Engineer: How does a nanobody grip a site that combines greasy helical side chains with loops full of polar groups, which give up water on binding? The target is a DRTGG domain-containing protein from Bacillota.

Target: MKIKEIKEILNAEILTGEEYLDREVKYAFSSDLMSDILACVNSETILLTGLNNPQIMKAAEMVDLSAIVFVRGKRPASTIIEIAKKKNFVIMFTEETMYTASGKLYKENLEGLTIKKEVGNQ

Starting nanobody: EVQLLESGGGEVQPGGSLRLSCAASGFTFSLDLLHWYRQAPGKQREWVSTIGSKGSTLYAESVKGRFTISRDNAKNTLYLQMSSLRAEDTAVYYCARRGKSGYMILVWGQGTLVTVKP

A model of the two together, with the target as the first chain:
Amino acid sequence: MKIKEIKEILNAEILTGEEYLDREVKYAFSSDLMSDILACVNSETILLTGLNNPQIMKAAEMVDLSAIVFVRGKRPASTIIEIAKKKNFVIMFTEETMYTASGKLYKENLEGLTIKKEVGNQ
Amino acid sequence: EVQLLESGGGEVQPGGSLRLSCAASGFTFSLDLLHWYRQAPGKQREWVSTIGSKGSTLYAESVKGRFTISRDNAKNTLYLQMSSLRAEDTAVYYCARRGKSGYMILVWGQGTLVTVKP
């Protein structure tokens, strides 16, 4: 699914990265937990979050994330937008709640992440 | 086959220090995102810290300023330097890496026990 389609589905406002709307993602993930983002998200995943912590952009760079949707009408701080602009990330904003935004994307066949237990040494 | 082997756990007094190590094999260590997690008795496993392939670090608020994550790519080894240890830091500590794309999974080591005496 292209980021452009996600913008339309969520009636989202592009805050930065409008030139990258043709990028594709395979999965959506919705979380306010930094640890889940760091564990599971990558460039194939669009993140939906209400987390307004400036460290979100550090996490996004670490996981090679290219797109974030801020939900519940929580506009990200200008510092987040400035960092995203420099790193060529797409930042979007929607009035939708996390559940409604996730449900709209799922209804349009954007897959979520699957839980699977793996253990290294046993 | 991915292997993660934690070591360096033990007993320590409050205010003490320990250094944990995680020896890694079976993947391209230098390109991966690496984590420390811990699990206290009767509690869920919780995130402690993450280090990126380029050396960027993030910490849980409960350990920020006391713990330092680091990596040695030449030795395929992840470290956690713990200082100013408290009783609430008593847990089994796990190193972890990301699993397959599209899954909410981590690949875990066996853990090393850290006990901070009350």

Analyst: It needs to cover the nonpolar surface and supply partners for buried polar groups. All structures and outcomes here are computed, not measured. Numbering is sequential along each chain, not by an antibody scheme. The reference is the best design so far.

Engineer: What do R98->L and G102->Y do in the binder's CDR3?

Analyst: R98 rests on target A39 and hydrogen-bonds to V41's backbone; G102 pairs backbones with target T114. The predicted effect is negative. L98 keeps only A39, and Y102 grazes target Y27 and N42. Lost hydrogen bonds may be the cost.

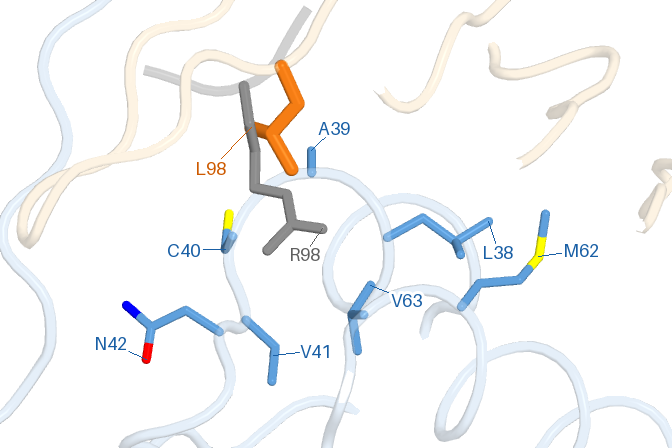
R98->L near target A39 and V41, with the old side chain gray, the new orange and target residues blue. Dashes in these pictures mark polar contacts in a single prediction; a bond that most other predictions lack is treated as absent in the text.

Engineer: And S53->I in CDR2, with K100->R and L106->N in CDR3?

Analyst: Only L106 has a steady contact, target A39. Predicted affinity decreases. N106 pairs backbones with target V119, but binder T50 and S56 leave target M62, perhaps a poor trade.

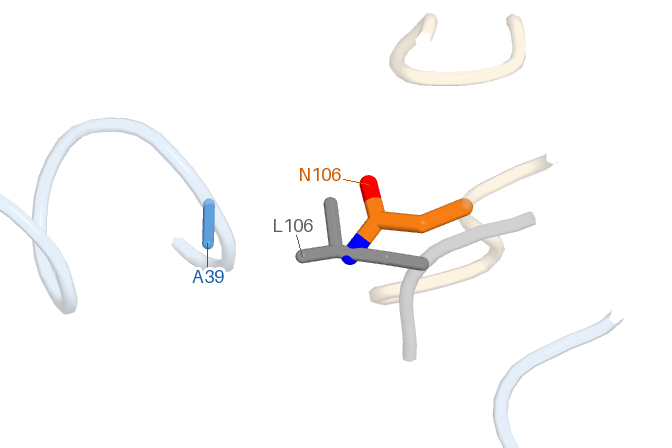
L106->N beside target A39.

Engineer: What about G52->Q, R98->K and G99->Y?

Analyst: G52 in CDR2 grazes target M62, R98 holds A39 and V41, and G99 has no steady partner. This mutant comes out behind in the prediction. Q52 meets target M62, K98 bonds to the C40 and V41 backbones, and Y99 brushes E118. Losing arginine's packing on A39 may outweigh these gains.

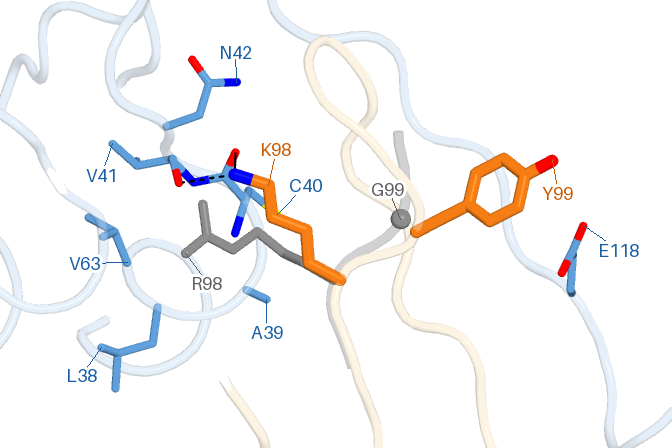
R98->K and G99->Y near target A39, C40, V41 and E118.

Engineer: H35->F in CDR1, with M104->T in CDR3?

Analyst: H35 touches target L38. M104 lies against target F29, C40, L113 and I115 and pairs backbones with T114. Computed binding goes up, making this the reference. F35 covers target L38 and A39, while T104 only skims A39 and K116. Phenylalanine plausibly suits this nonpolar helix, though neither replacement is isolated.

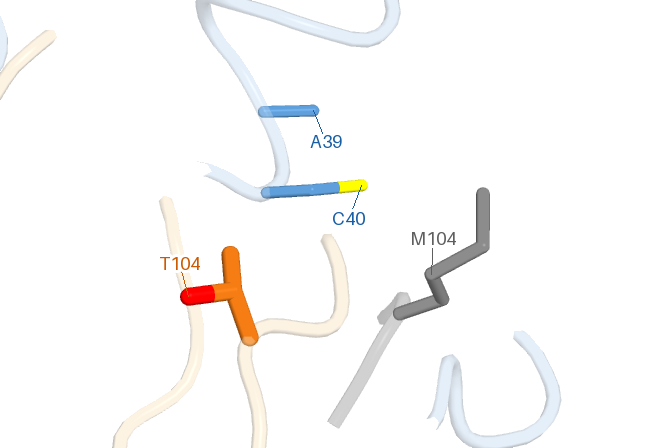
M104->T near target A39 and C40, with the old binder laid onto the new pose.

Engineer: How about K100->R, T104->G and L106->N?

Analyst: K100 lacks a steady contact, T104 skims target A39 and K116, and L106 leans on A39. The mutant is predicted to bind more tightly, and all three carry forward. R100 forms a salt bridge with target D64, and N106 brushes E118 and V119. Binder G104 and Y103 pair backbones with target A39 and C40, respectively. Glycine may let the loop approach closely, since the other two replacements also appear in a losing mutant.

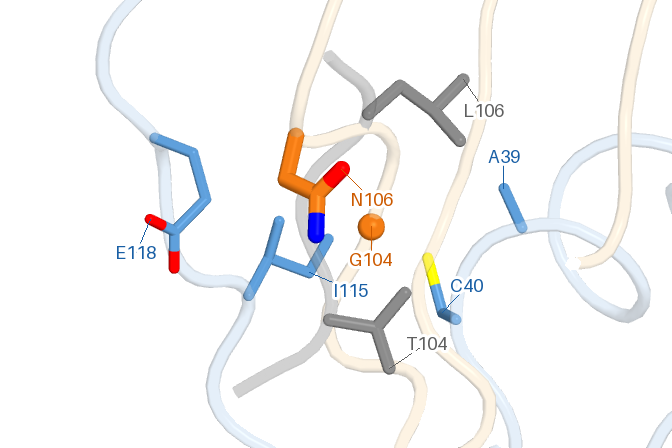
T104->G and L106->N near target A39, C40 and E118.

Engineer: What follows from F35->H and G102->Y?

Analyst: F35 covers target L38 and A39; G102 grazes A39, C40 and V41. Predicted affinity decreases sharply. H35 keeps only L38, Y102 finds no steady partner, and binder Y103 loses its backbone bonds to target C40 and K116. Reduced packing and a displaced loop could both contribute.

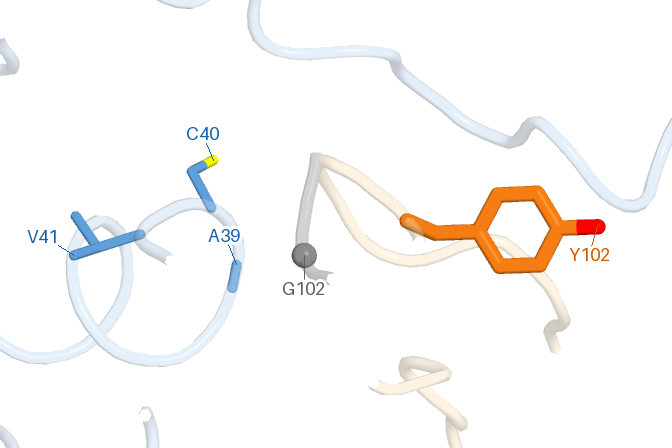
G102->Y beside target A39, C40 and V41.

Engineer: L33->I in CDR1, with G99->D?

Analyst: L33 sits against target M62; G99 has no steady contact. Computed binding goes down. I33 only grazes target M62 and V63, D99 stays unpartnered, and binder S101 and Y103 lose backbone bonds. Isoleucine's branching may fit less well.

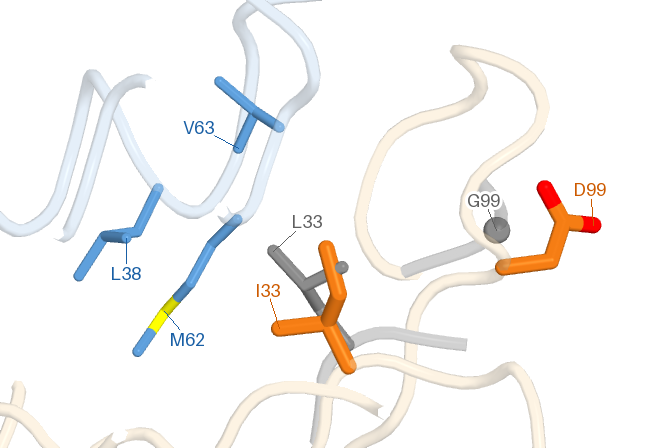
L33->I and G99->D with target L38, M62 and V63.

Engineer: And R98->I, Y103->W and V107->F?

Analyst: R98 bonds to the target's L38 and V41 backbones and touches A39. Y103 pairs with target C40 and K116 and lies against L113 and K116; V107 brushes V119. The predicted effect is strongly negative. I98 keeps A39, W103 meets target L113 and T114, and F107 reaches N121. Packing apparently cannot replace the lost hydrogen bonds.

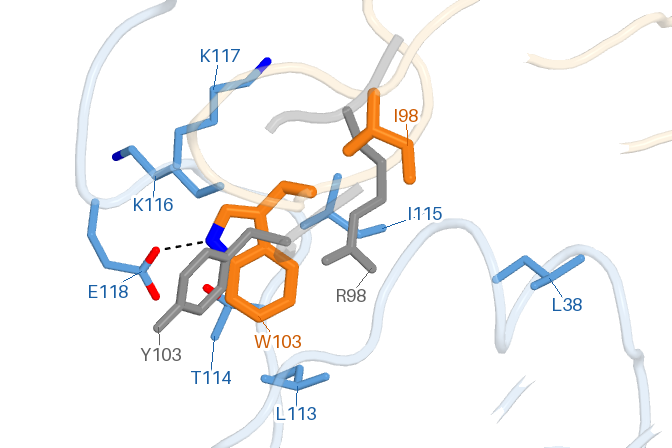
Y103->W and R98->I with target L38, L113, T114 and K116.

Engineer: What of S101->Y, Y103->W and G104->S?

Analyst: All three bond to the target through their backbones: S101 to N42, Y103 to C40 and K116, G104 to A39. The mutant is predicted to bind more weakly. Y101 loses steady contact, W103 shifts to target Y27 and N42, and S104 bonds to K116's backbone. Added bulk probably disturbs the loop's alignment.

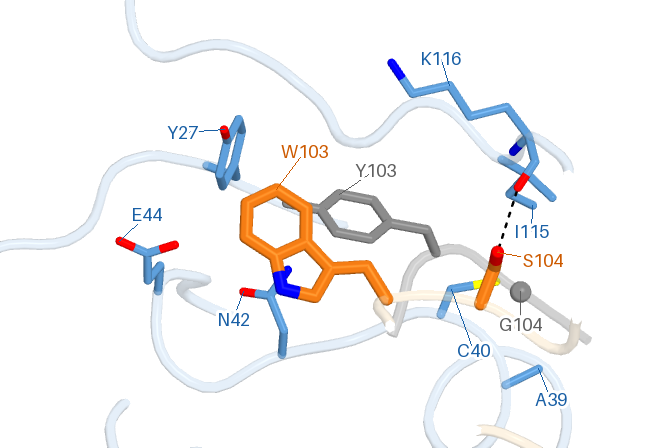
Y103->W and G104->S near target Y27, A39, N42 and K116.

Engineer: G104->T with I105->A?

Analyst: G104 bonds to target A39, and I105 rests against it. Predicted affinity decreases. T104 merely brushes target K116, A105 has no steady contact, and binder F35 also leaves A39. That suggests a close fit around A39 matters.

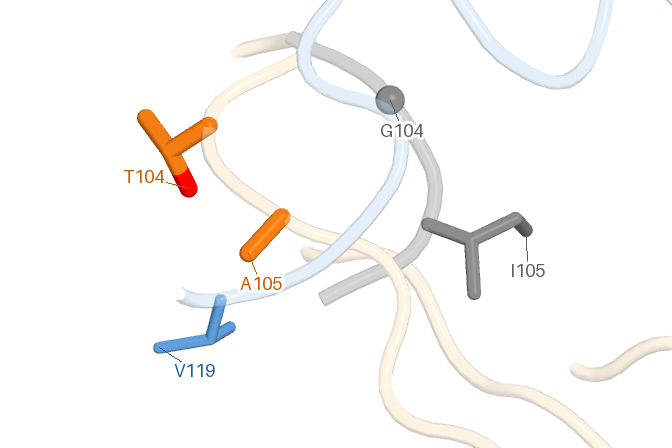
G104->T and I105->A with target V119, the old binder laid onto the new pose.

Engineer: How do Y59->F, G99->D and Y103->H fare?

Analyst: Y59 in CDR2 grazes target Q55, G99 is unpartnered, and Y103 holds target C40, L113 and K116. This mutant comes out ahead in the prediction and becomes the reference. H103 keeps those contacts, touches target Y27, and hydrogen-bonds to N42 and T114's backbone. F59 and D99 make no steady contact, so the compact polar ring is a plausible but unproven cause.

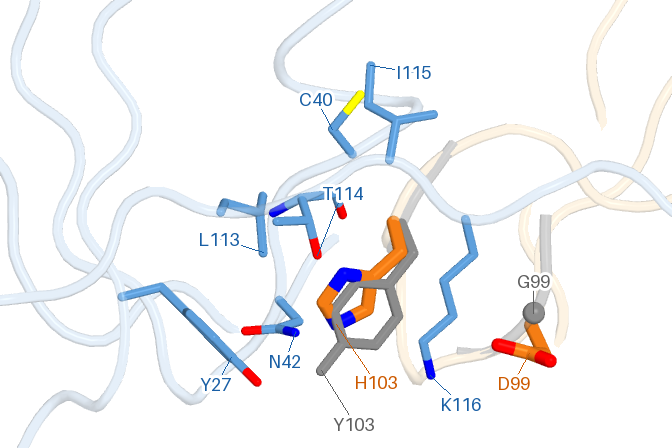
Y103->H and G99->D with target Y27, C40, N42, T114 and K116.

Engineer: L58->I in CDR2, with R100->N?

Analyst: L58 nestles among target L38, Q55, K58, A59 and M62; R100 pairs with target D64. Predicted affinity is about the same, and the reference stays. I58 keeps the packing and N100 loses the salt bridge, which therefore seems dispensable.

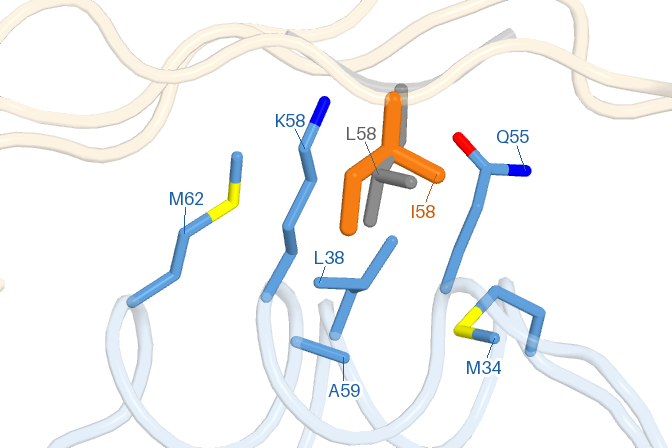
L58->I among target L38, Q55, K58, A59 and M62.

Engineer: What about F35->K, L58->Y and N106->M?

Analyst: F35 and L58 cover the helical patch around target L38; N106 now pairs backbones with target V119. Computed binding goes down steeply. No reliable bound arrangement emerges, so contacts cannot explain it, though burying lysine's charge could be costly.

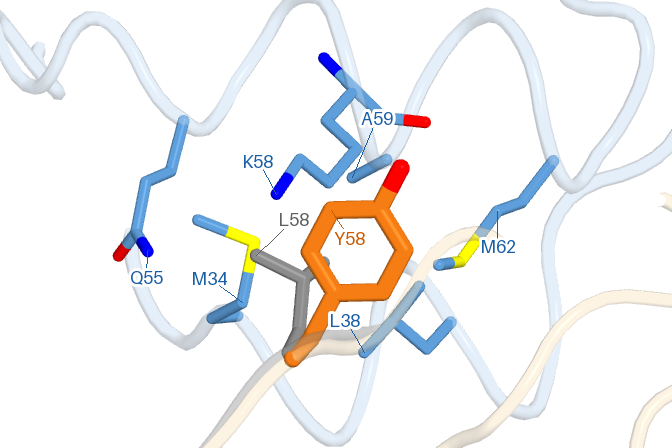
L58->Y near target L38, Q55 and M62, with the mutant laid onto the earlier design's pose.

Engineer: And H103->W with N106->Y?

Analyst: H103's partners include target N42 and T114, through hydrogen bonds; N106 pairs with V119. The predicted effect is negative. Backbone pairing survives and Y106 adds packing on target K116 and E118, but W103 lacks the N42 and T114 bonds, which may matter more.

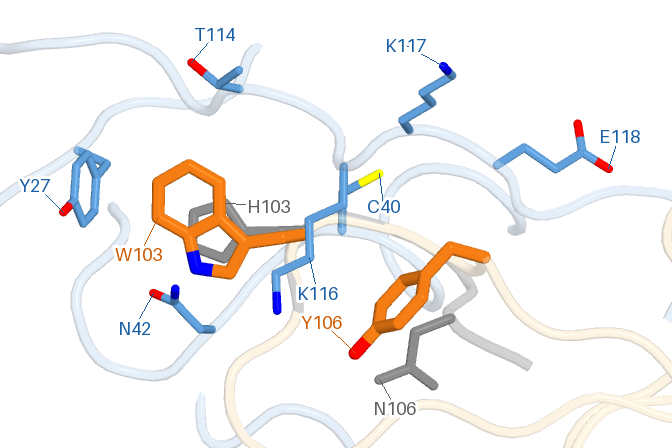
H103->W and N106->Y near target N42, T114, K116 and E118.

Engineer: F35->H, R100->E and I105->A?

Analyst: F35 covers target L38 and A39, R100 pairs with D64, and I105 touches A39. The mutant is predicted to bind much more weakly. H35 scarcely reaches L38, E100 grazes target N42, and A105 moves to K116. Lost helix packing probably hurts, perhaps along with the charge reversal.

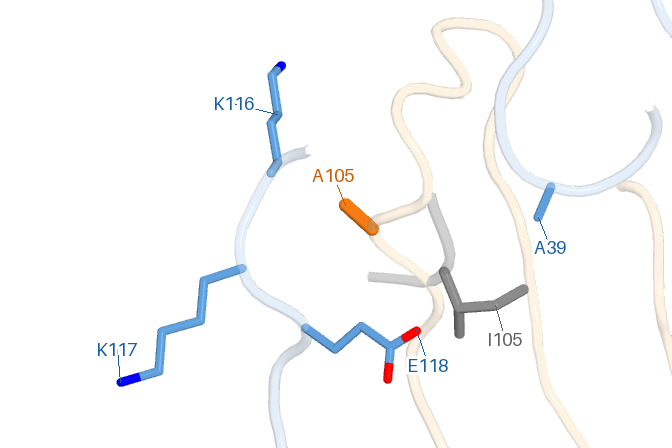
I105->A near target A39 and K116.

Engineer: What happens with T50->D in CDR2 and G104->E?

Analyst: T50 touches target L38, and G104 bonds to A39. This comes out far behind in the prediction. D50 still meets L38, E104 lies against target K116, and the backbone pairings with A39 and C40 disappear. Charge beside leucine and crowding of the loop are both plausible penalties.

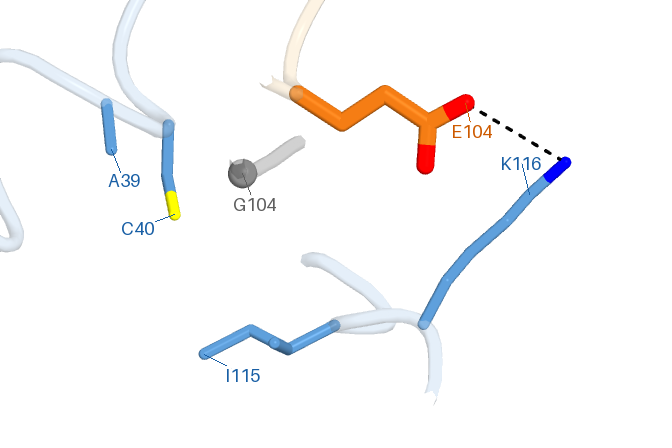
G104->E near target A39, C40 and K116.

Engineer: And T50->F, R98->G and H103->F?

Analyst: T50 touches target L38, R98 holds L38, A39 and V41, and H103 links the target segments around C40 and K116. Predicted affinity decreases greatly. The binder's placement is too uncertain to read contacts, although two hydrogen-bonding side chains are gone.

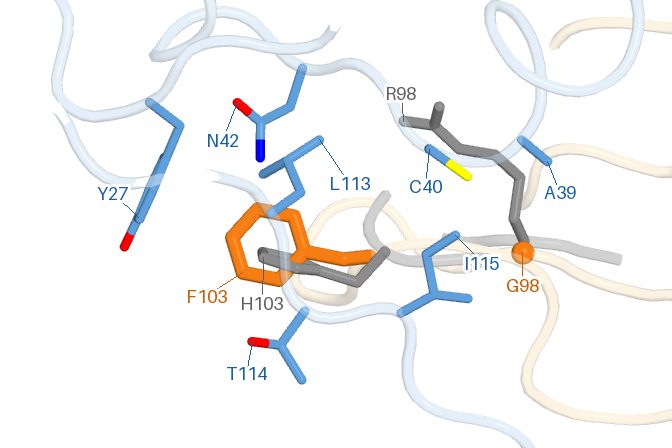
H103->F and R98->G with target A39, C40, N42 and T114.

Engineer: Which design is best overall?

Analyst: The one carrying H35->F, Y59->F, G99->D, K100->R, Y103->H, M104->G and L106->N. It is predicted to bind far more tightly than the start, with a confidently modelled interface.

Its sequence: EVQLLESGGGEVQPGGSLRLSCAASGFTFSLDLLFWYRQAPGKQREWVSTIGSKGSTLFAESVKGRFTISRDNAKNTLYLQMSSLRAEDTAVYYCARRDRSGHGINVWGQGTLVTVKP

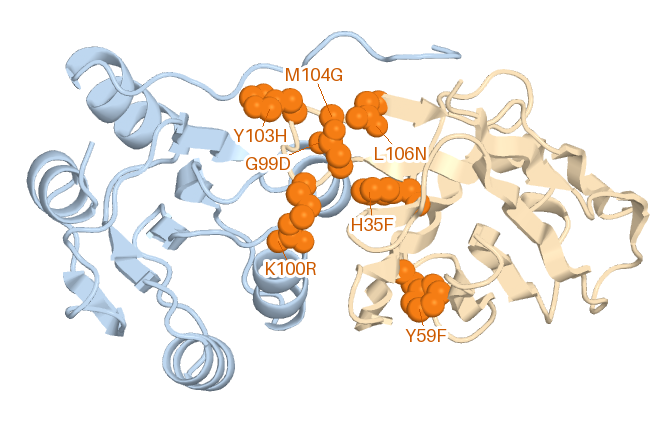
The whole final complex, target pale blue and binder pale orange, with side chains that differ from the start as orange spheres.

Engineer: So what does this target want from a binder?

Analyst: The predictions favor uncharged, largely nonpolar cover over target L38, A39 and M62, supplied by binder L33, F35, W47, T50, I105 and leucine or isoleucine at 58. In CDR3 they favor hydrogen bonding: arginine at 98 to reach the target's backbone, histidine at 103 to link target N42 and T114, and glycine at 104 for close backbone pairing. The salt bridge from binder R100 looks optional.

They disfavor charge at binder positions 35 and 50, tyrosine at 102, tryptophan at 103, any side chain at 104, and trimming 105 to alanine. Because the replacements come in groups, each of these preferences is an inference.